# Nanobody substitutions against a bacterial cupin protein

The target was a bacterial cupin type-2 domain-containing protein. Its site combined strands and loops with a short helical stretch, and the binder was a 116-residue nanobody (VHH).

Target sequence: MSYFKSANERGSMELVPGARTRTFWGDNMLLSLVEIDANSEVPKHTHPHEQGGIVIEGEMEMGIAGEVRVLKPGDMYIIPGDVEHYAKCGAIPAKALDIFSPVRTEFQY

Starting binder: QLQLVESGGGLVQAGGSMRLSCAASGSSIFFYMGWHRQAPGKQRELVAAIFILGVYYDDSVKGRFTISRDNTKNTVYLQMNSLKVEDTAVYYCARKNIGGKDDDYWGQGTQVTVSS

A model of the two together, with the target as the first chain:
């Protein structure tokens, strides 16, 4: 088992058209490095996993339970389990680190 | 070509339960699947969706309907509980076009009738 993973070790997994992730996980949490292309959207959805995150590059609009913000590098968010949320990018693409607990098995590849 | 076939509809009394099935066949696998419904005289509306990021439910069905899938059977389900007369509609299974790149694919629909 390796405690480290470089971003370039393997290809990404497509989430939706225009968005992809690279993931790394332990027993109780999954790290998900997400990229969203310009003019692309992660549509509104829920999942039981709690999700935390931070914007690393660019900017994205995020809606959580109907509250909408435009997030910039360094901005953080917490999405409780089963809370509706979305993210979308205008002309500027975004990169974010998401953290899920418990591990999302559908993101293990 | 992707084909979608709905089944499981019929007549049910208010307060009852029903499970719809959508069997997919063809050369593609589903990633973005949804259930829509159309009541007489109304526009078709999205009821529930399932994809890799999670699920979506319309407010009118939250807590009563559950979408799920079985990849081994290439089938998407809609479990409908606590049915109301207002749920009466033709229910369509669809593969949704997210991002605008591909055409949506639709099934033929299955009638759900909820009697009081």
């Amino acid at each position: 088992m390796s405690y480290f993973k470089s971003a370039n070790e393997r290809g990404s997994m497509e989430l939706v058209p225009g968005a992809r992730t690279r993931t790394f996980w332990g027993d109780n949490m999954l790290l998900s490095l997400v990229e969203i292309d310009a003019n692309s959207e992660v549509p509104k959805h829920t999942h039981p996993h709690e999700q935390g995150g931070i914007v690393i590059e660019g900017e994205m609009e995020m809606g959580i339970a109907g509250e909408v913000r435009v997030l910039k590098p360094g901005d953080m968010y917490i999405i409780p389990g089963d809370v509706e949320h979305y993210a979308k990018c205008g002309a500027i693409p975004a990169k974010a680190l998401d953290i899920f607990s418990p591990v999302r098995t559908e993101f293990q590849y | 070509q992707l084909q979608l076939v709905e089944s499981g509809g019929g007549l049910v009394q208010a307060g009852g339960s029903m499970r719809l099935s959508c069997a997919a066949s063809g050369s593609s696998i589903f990633f973005y699947m949804g259930w829509h419904r159309q009541a007489p005289g109304k526009q078709r509306e999205l009821v529930a969706a399932i994809f890799i990021l999670g699920v979506y439910y319309d407010d009118s069905v939250k807590g009563r309907f559950t979408i799920s899938r079985d990849n081994t059977k290439n089938t998407v389900y809609l479990q409908m509980n606590s049915l109301k007369v207002e749920d009466t509609a033709v229910y369509y299974c669809a593969r949704k076009n997210i991002g605008g790149k591909d055409d949506d694919y639709w099934g033929q629909g299955t009638q759900v009738t909820v009697s009081s």

On the target, the site comprised Met13 to Pro17, Val42 to His47, Glu84, Arg104, and the helical Glu106 and Phe107. Numbering is sequential along each chain and follows no antibody scheme. All structures and binding outcomes were computed predictions, with nothing measured. Each variant was built on the template, meaning the best design up to that point.

## Tyrosine in place of Phe51, arginine in place of Tyr57

In the binder's CDR2, Phe51 lay against target Val16, Pro43 and His45, while Tyr57 grazed target Glu84. The binder bearing both substitutions was predicted to stick far worse than the starting design. No reliable pose emerged, so the effects of the added hydroxyl and the new charge could not be separated.

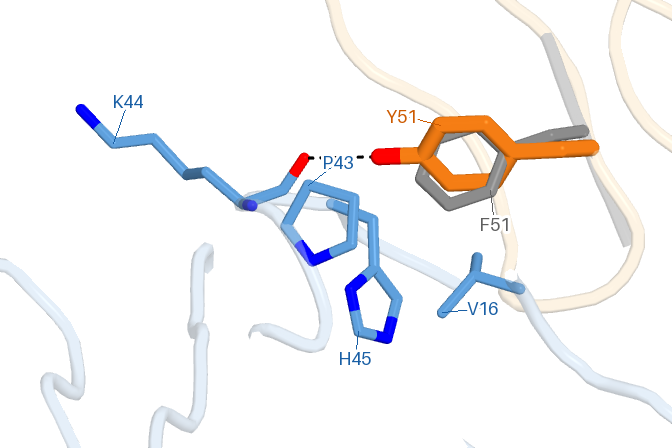
Tyrosine in place of Phe51, with the old side chain gray, the new one orange, and target Val16, Pro43, Lys44 and His45 blue. Throughout, dashed lines are the polar contacts of just the one model drawn; only those that persist from model to model count as bonds in the text.

## Proline in place of Leu53

Leu53 in CDR2 touched target Leu15, Val42, His45 and Phe107, and its backbone hydrogen-bonded to His45 and Arg104. Introduced into the binder, proline improved the predicted affinity, and this variant became the template. Pro53 kept the hydrogen bonds and exchanged the Phe107 contact for target Val16. Its compact ring may have fitted this largely nonpolar patch better, or steadied the loop.

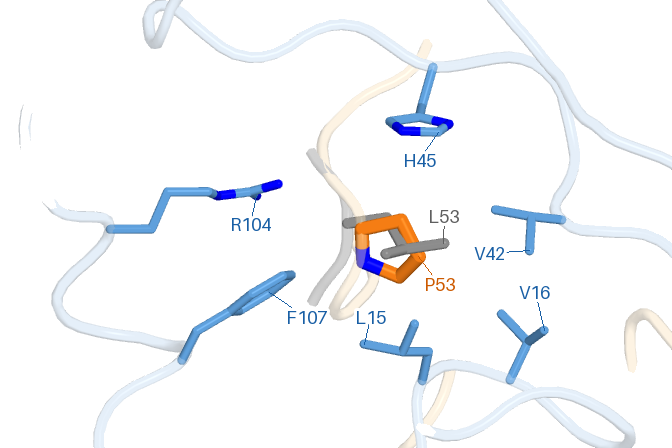
Proline in place of Leu53, among target Leu15, Val16, Val42, His45, Arg104 and Phe107.

## Asparagine in place of Phe30, phenylalanine in place of Ile98

Phe30 in CDR1 had no lasting target contact, while Ile98 in CDR3 rested on target Val16 and Pro43. By prediction, the variant probably bound about as well as the template, which was retained. Asn30 made no steady contact either, and Phe98 met target Val16 and Pro17. Trading one proline surface for another may have been neutral, or the substitutions may have offset each other.

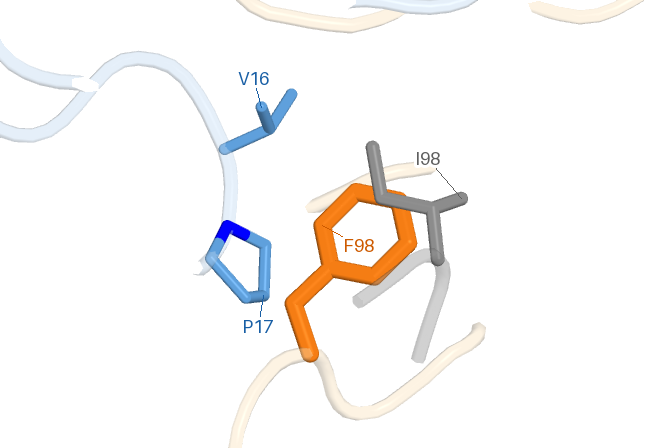
Phenylalanine in place of Ile98 near target Val16 and Pro17, with the old binder laid onto the new pose.

## Valine in place of Phe51

This substitution removed the CDR2 ring that contacted target Val16, Pro43 and His45. Computed binding was far worse than that of the template, and the binder could not be placed with confidence. Valine is nonpolar but small, and was probably unable to span the surface that the ring had covered.

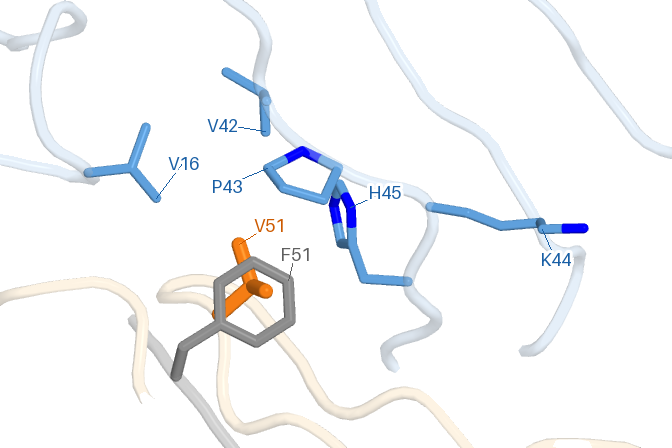
Valine in place of Phe51, beside target Val16, Pro43 and His45.

## Isoleucine in place of Phe51, leucine in place of Pro53

Both CDR2 residues touched target Val16 and His45, with Phe51 also reaching Pro43, and Pro53 reaching Leu15 and Val42. The variant was expected to bind far less avidly than the template. It yielded no dependable pose. Leu53 had been compatible with a defined pose in the starting design, which suggested that losing the aromatic ring was the larger problem, although Ile51 was not tested alone.

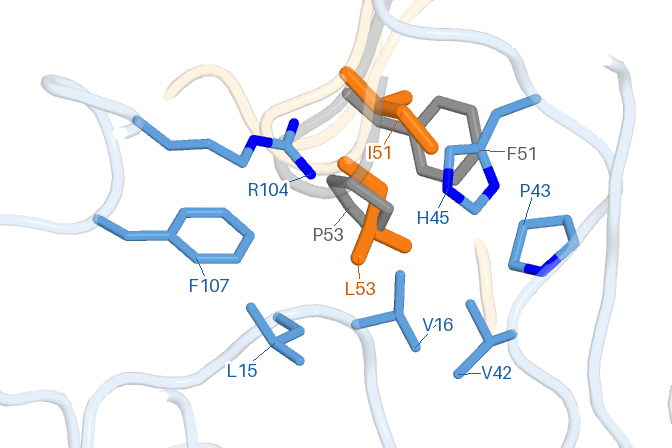
Isoleucine in place of Phe51 and leucine in place of Pro53, with target Leu15, Val16, Val42, Pro43 and His45.

## Asparagine in place of Phe30, histidine in place of Phe31

Neither of these CDR1 phenylalanines touched the target consistently. The modelled variant seemed to bind more strongly than the template, and both substitutions were carried forward. The new polar residues also lacked steady contacts, and binder Pro53 lost its backbone hydrogen bond to target His45. The contacts did not explain the gain.

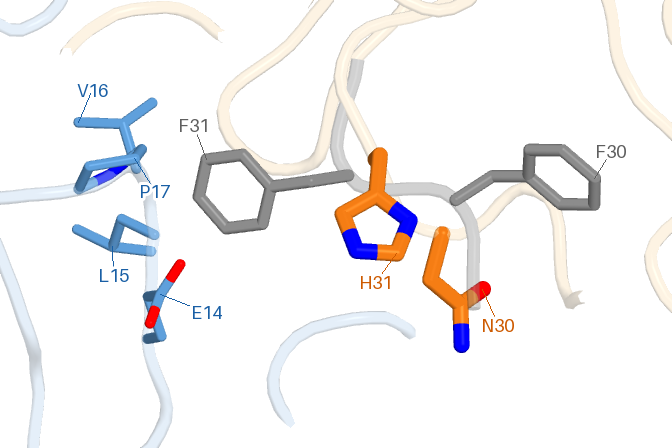
Asparagine in place of Phe30 and histidine in place of Phe31, shown with target Glu14 through Pro17.

## Valine in place of Pro53, glycine in place of Asp102

Pro53 sat against target Leu15, Val16, Val42 and His45, with a backbone hydrogen bond to Arg104. Asp102 in CDR3 had no stable partner on the target. The binder bearing this pair was predicted to stick better than the template and replaced it.

Val53 kept proline's contacts except Val16, binder Ile52 gained contact with target Met13, and Gly102 remained unengaged. A small branched residue may have let CDR2 settle more favorably, but removing the charge at position 102 could also have contributed.

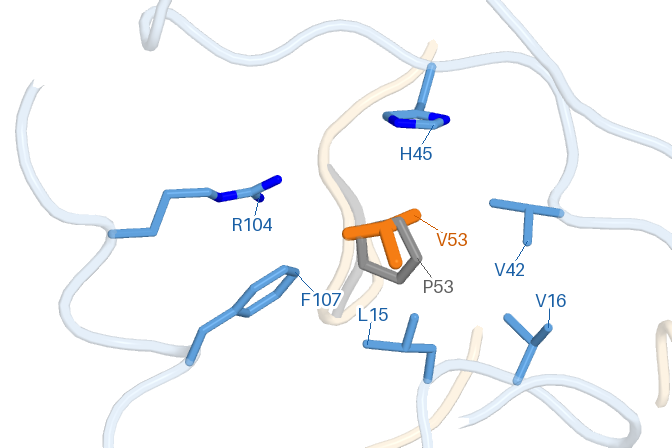
Valine in place of Pro53, among target Leu15, Val16, Val42, His45 and Arg104.

## Phenylalanine in place of Ile98

In the new template, Ile98 still lay on target Val16 and Pro43. Introduced alone, phenylalanine compromised the predicted affinity. Phe98 held Pro43 but lost Val16, suggesting that a broad, rigid ring fitted less well here than an aliphatic chain. Its earlier neutral result had come on a different template and alongside another substitution.

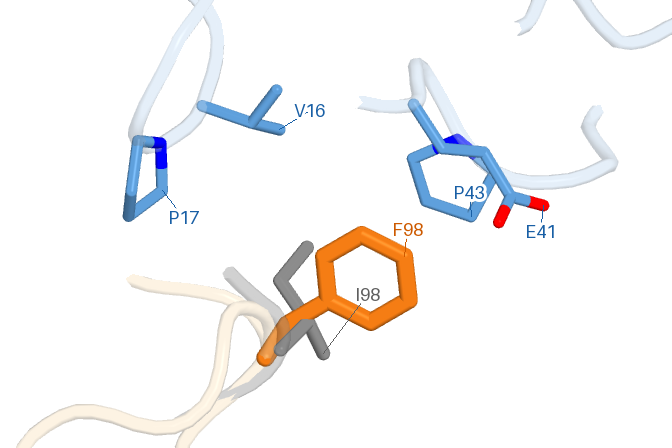
Phenylalanine in place of Ile98, near target Val16, Pro17, Glu41 and Pro43.

## Phenylalanine in place of both His31 and Ile98

His31 in CDR1 made no persistent contact, whereas Ile98 bridged target Val16 and Pro43. As modelled, the variant probably bound worse than the template. Phe31 found no steady partner, and Phe98 this time touched target Val16, Pro17 and Pro43. Wider contact brought no benefit, so losing Val16 may not have been the whole explanation for the preceding result.

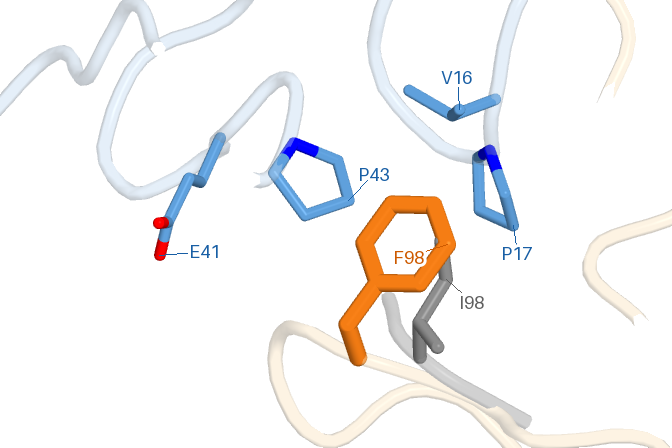
Phenylalanine in place of Ile98, shown with target Val16, Pro17, Glu41 and Pro43.

## Isoleucine in place of Gly54

Gly54 in CDR2 only brushed target His45, Thr46 and Arg104. Predicted binding after the substitution was far worse than that of the template, with no trustworthy pose. Glycine takes little room and permits backbone angles that isoleucine disfavors. Either property could have mattered between binder residues 53 and 55, whose backbones both hydrogen-bonded to the target.

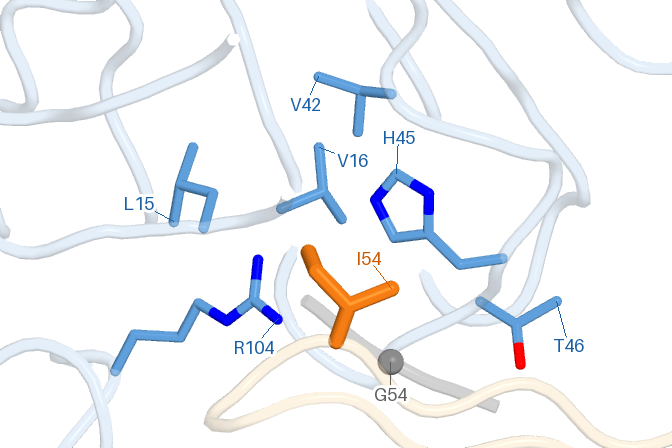
Isoleucine in place of Gly54, beside target His45, Thr46 and Arg104.

## Methionine in place of Ile98, histidine in place of Gly99

In CDR3, Ile98 contacted target Val16 and Pro43, and Gly99 skimmed target Pro17. The variant was expected to bind less avidly than the template. Met98 kept isoleucine's partners, and both new residues leaned on Pro17. These contacts did not account for the decline, though ordering a flexible methionine or losing glycine's freedom may have carried a cost.

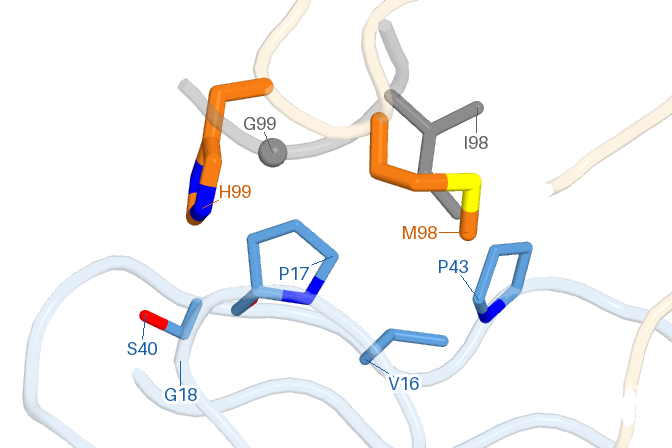
Methionine in place of Ile98 and histidine in place of Gly99, near target Val16, Pro17 and Pro43.

## Threonine in place of Val55

Val55 in CDR2 hydrogen-bonded through its backbone to target Thr46, including a link between the main chains. In the prediction, the threonine variant seemed to bind less strongly than the template. The main-chain link survived, while other bonding to Thr46 apparently shifted to the new side chain. Threonine resembles valine in shape, so its hydroxyl may have failed to repay the cost of shedding water.

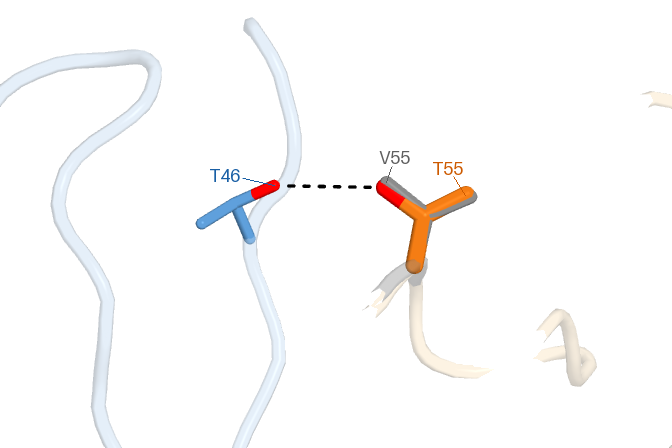
Threonine in place of Val55, next to target Thr46.

## Leucine in place of Ile98

This substitution moved the branch point of the side chain that touched target Val16 and Pro43. The binder bearing leucine was predicted to stick about as well as the template, which kept Ile98. Leu98 contacted only Val16, so similar size and nonpolar character may have mattered more than the exact contacts.

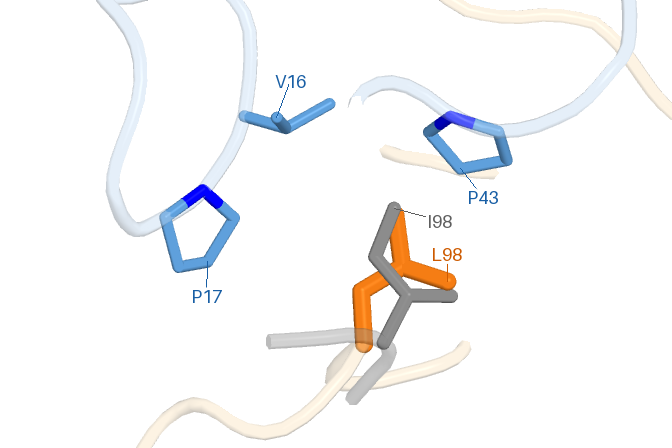
Leucine in place of Ile98, near target Val16, Pro17 and Pro43.

## Threonine in place of Val55, arginine in place of Tyr56

Val55 paired with the backbone of target Thr46, and its CDR2 neighbor Tyr56 lay along target Lys44. Together, the substitutions severely compromised the computed affinity, and no credible pose remained. Thr55 alone had cost less, implicating arginine in the further loss. It probably put a positive charge near Lys44 while removing an aromatic surface suited to that lysine.

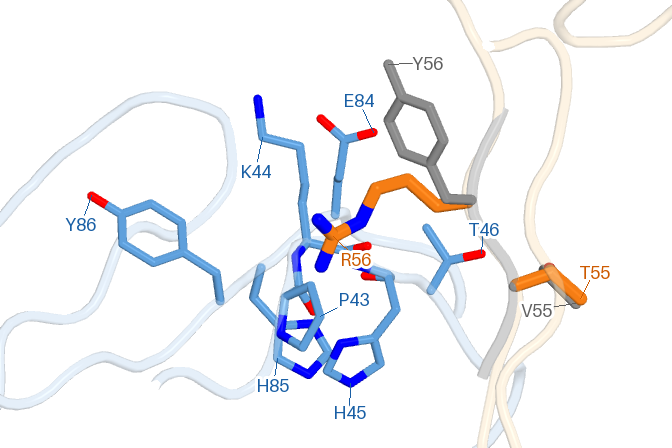
Threonine in place of Val55 and arginine in place of Tyr56, laid onto the earlier design's pose near target Lys44, Thr46 and Glu84.

## Isoleucine in place of Val53

Val53 nestled against target Leu15, Val42 and His45, with its backbone bonded to Arg104. By prediction, the isoleucine variant probably bound far worse than the template.

Ile53 lost target Val42 but gained Val16, Pro43 and a backbone hydrogen bond to His45, while binder Val55 gained packing against target Thr46. The contacts alone did not explain so large a drop. The extra bulk may have shifted the loop, consistent with leucine's earlier ranking below proline.

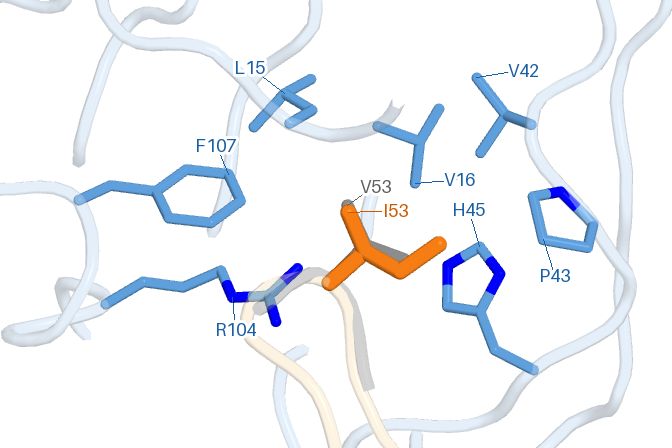
Isoleucine in place of Val53, among target Leu15, Val16, Val42, Pro43, His45 and Arg104.

## Arginine in place of Ile52, leucine in place of Val55

Ile52 in CDR2 covered target Met13, Leu15 and Phe107 and bonded through its backbone to Arg104. Val55 was hydrogen-bonded to target Thr46. Modelled binding after these substitutions was far worse than that of the template.

Leu55 preserved the Thr46 bonds. Arg52 kept Met13 and Leu15 and hydrogen-bonded to the backbone of target Glu14, but lost Phe107 and Arg104. A charge on this nonpolar patch was a plausible cause, although neither substitution was tested alone.

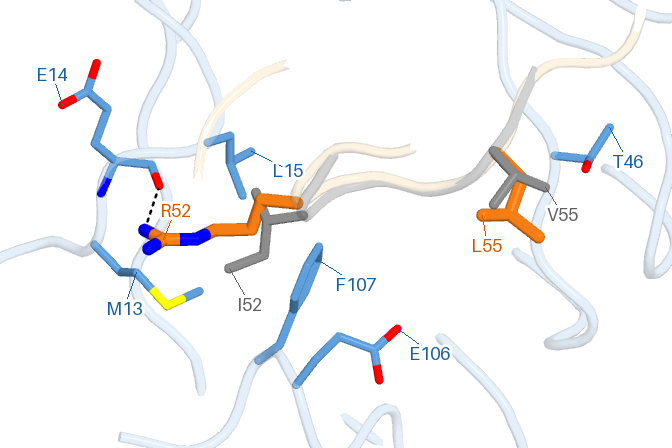
Arginine in place of Ile52 and leucine in place of Val55, with target Met13, Glu14, Leu15, Thr46 and Phe107.

## The resulting design and the target's preferences

The best design overall carried asparagine in place of Phe30, histidine in place of Phe31, valine in place of Leu53 and glycine in place of Asp102. Its predicted binding was far better than that of the starting design, with moderate confidence in the interface.

Final binder: QLQLVESGGGLVQAGGSMRLSCAASGSSINHYMGWHRQAPGKQRELVAAIFIVGVYYDDSVKGRFTISRDNTKNTVYLQMNSLKVEDTAVYYCARKNIGGKGDDYWGQGTQVTVSS

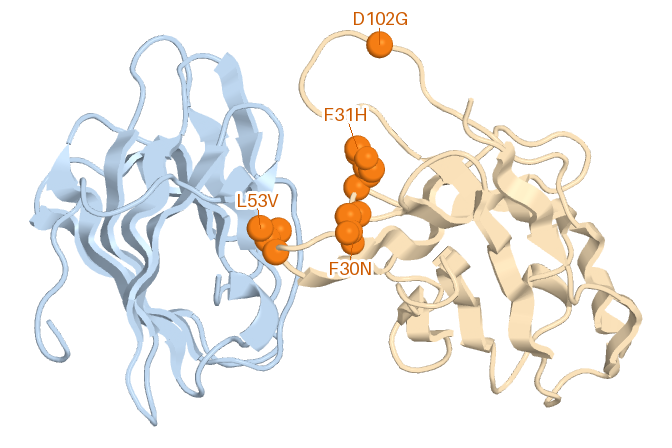
The whole final complex, with the target pale blue, the binder pale orange, and side chains that differ from the start as orange spheres.

CDR2 carried most of the modelled interface. The predictions favored phenylalanine at binder position 51 against target Val16, Pro43 and His45, and nonpolar isoleucine at 52 against Met13, Leu15 and Phe107. They also favored compact valine or proline at 53, glycine at 54, valine at 55, and tyrosine at 56 beside target Lys44. Along this stretch, the binder's backbone hydrogen-bonded to target Arg104 and Thr46.

In CDR3, the predictions favored isoleucine or leucine at 98 against target Val16. Binder Tyr32 touched target Pro43, and framework Lys62 formed a salt bridge with target Glu84, but neither was varied. Asn30, His31 and Gly102 entered through paired substitutions and made no steady contacts, so their individual value remained uncertain.

The predictions argued against aliphatic replacements at 51, leucine or isoleucine at 53, bulk at 54, threonine at 55 and, in the final template, phenylalanine at 98. Paired substitutions also cast doubt on arginine at 52 or 56. Overall, they favored a closely fitting, largely nonpolar CDR2 over larger side chains that merely added contacts.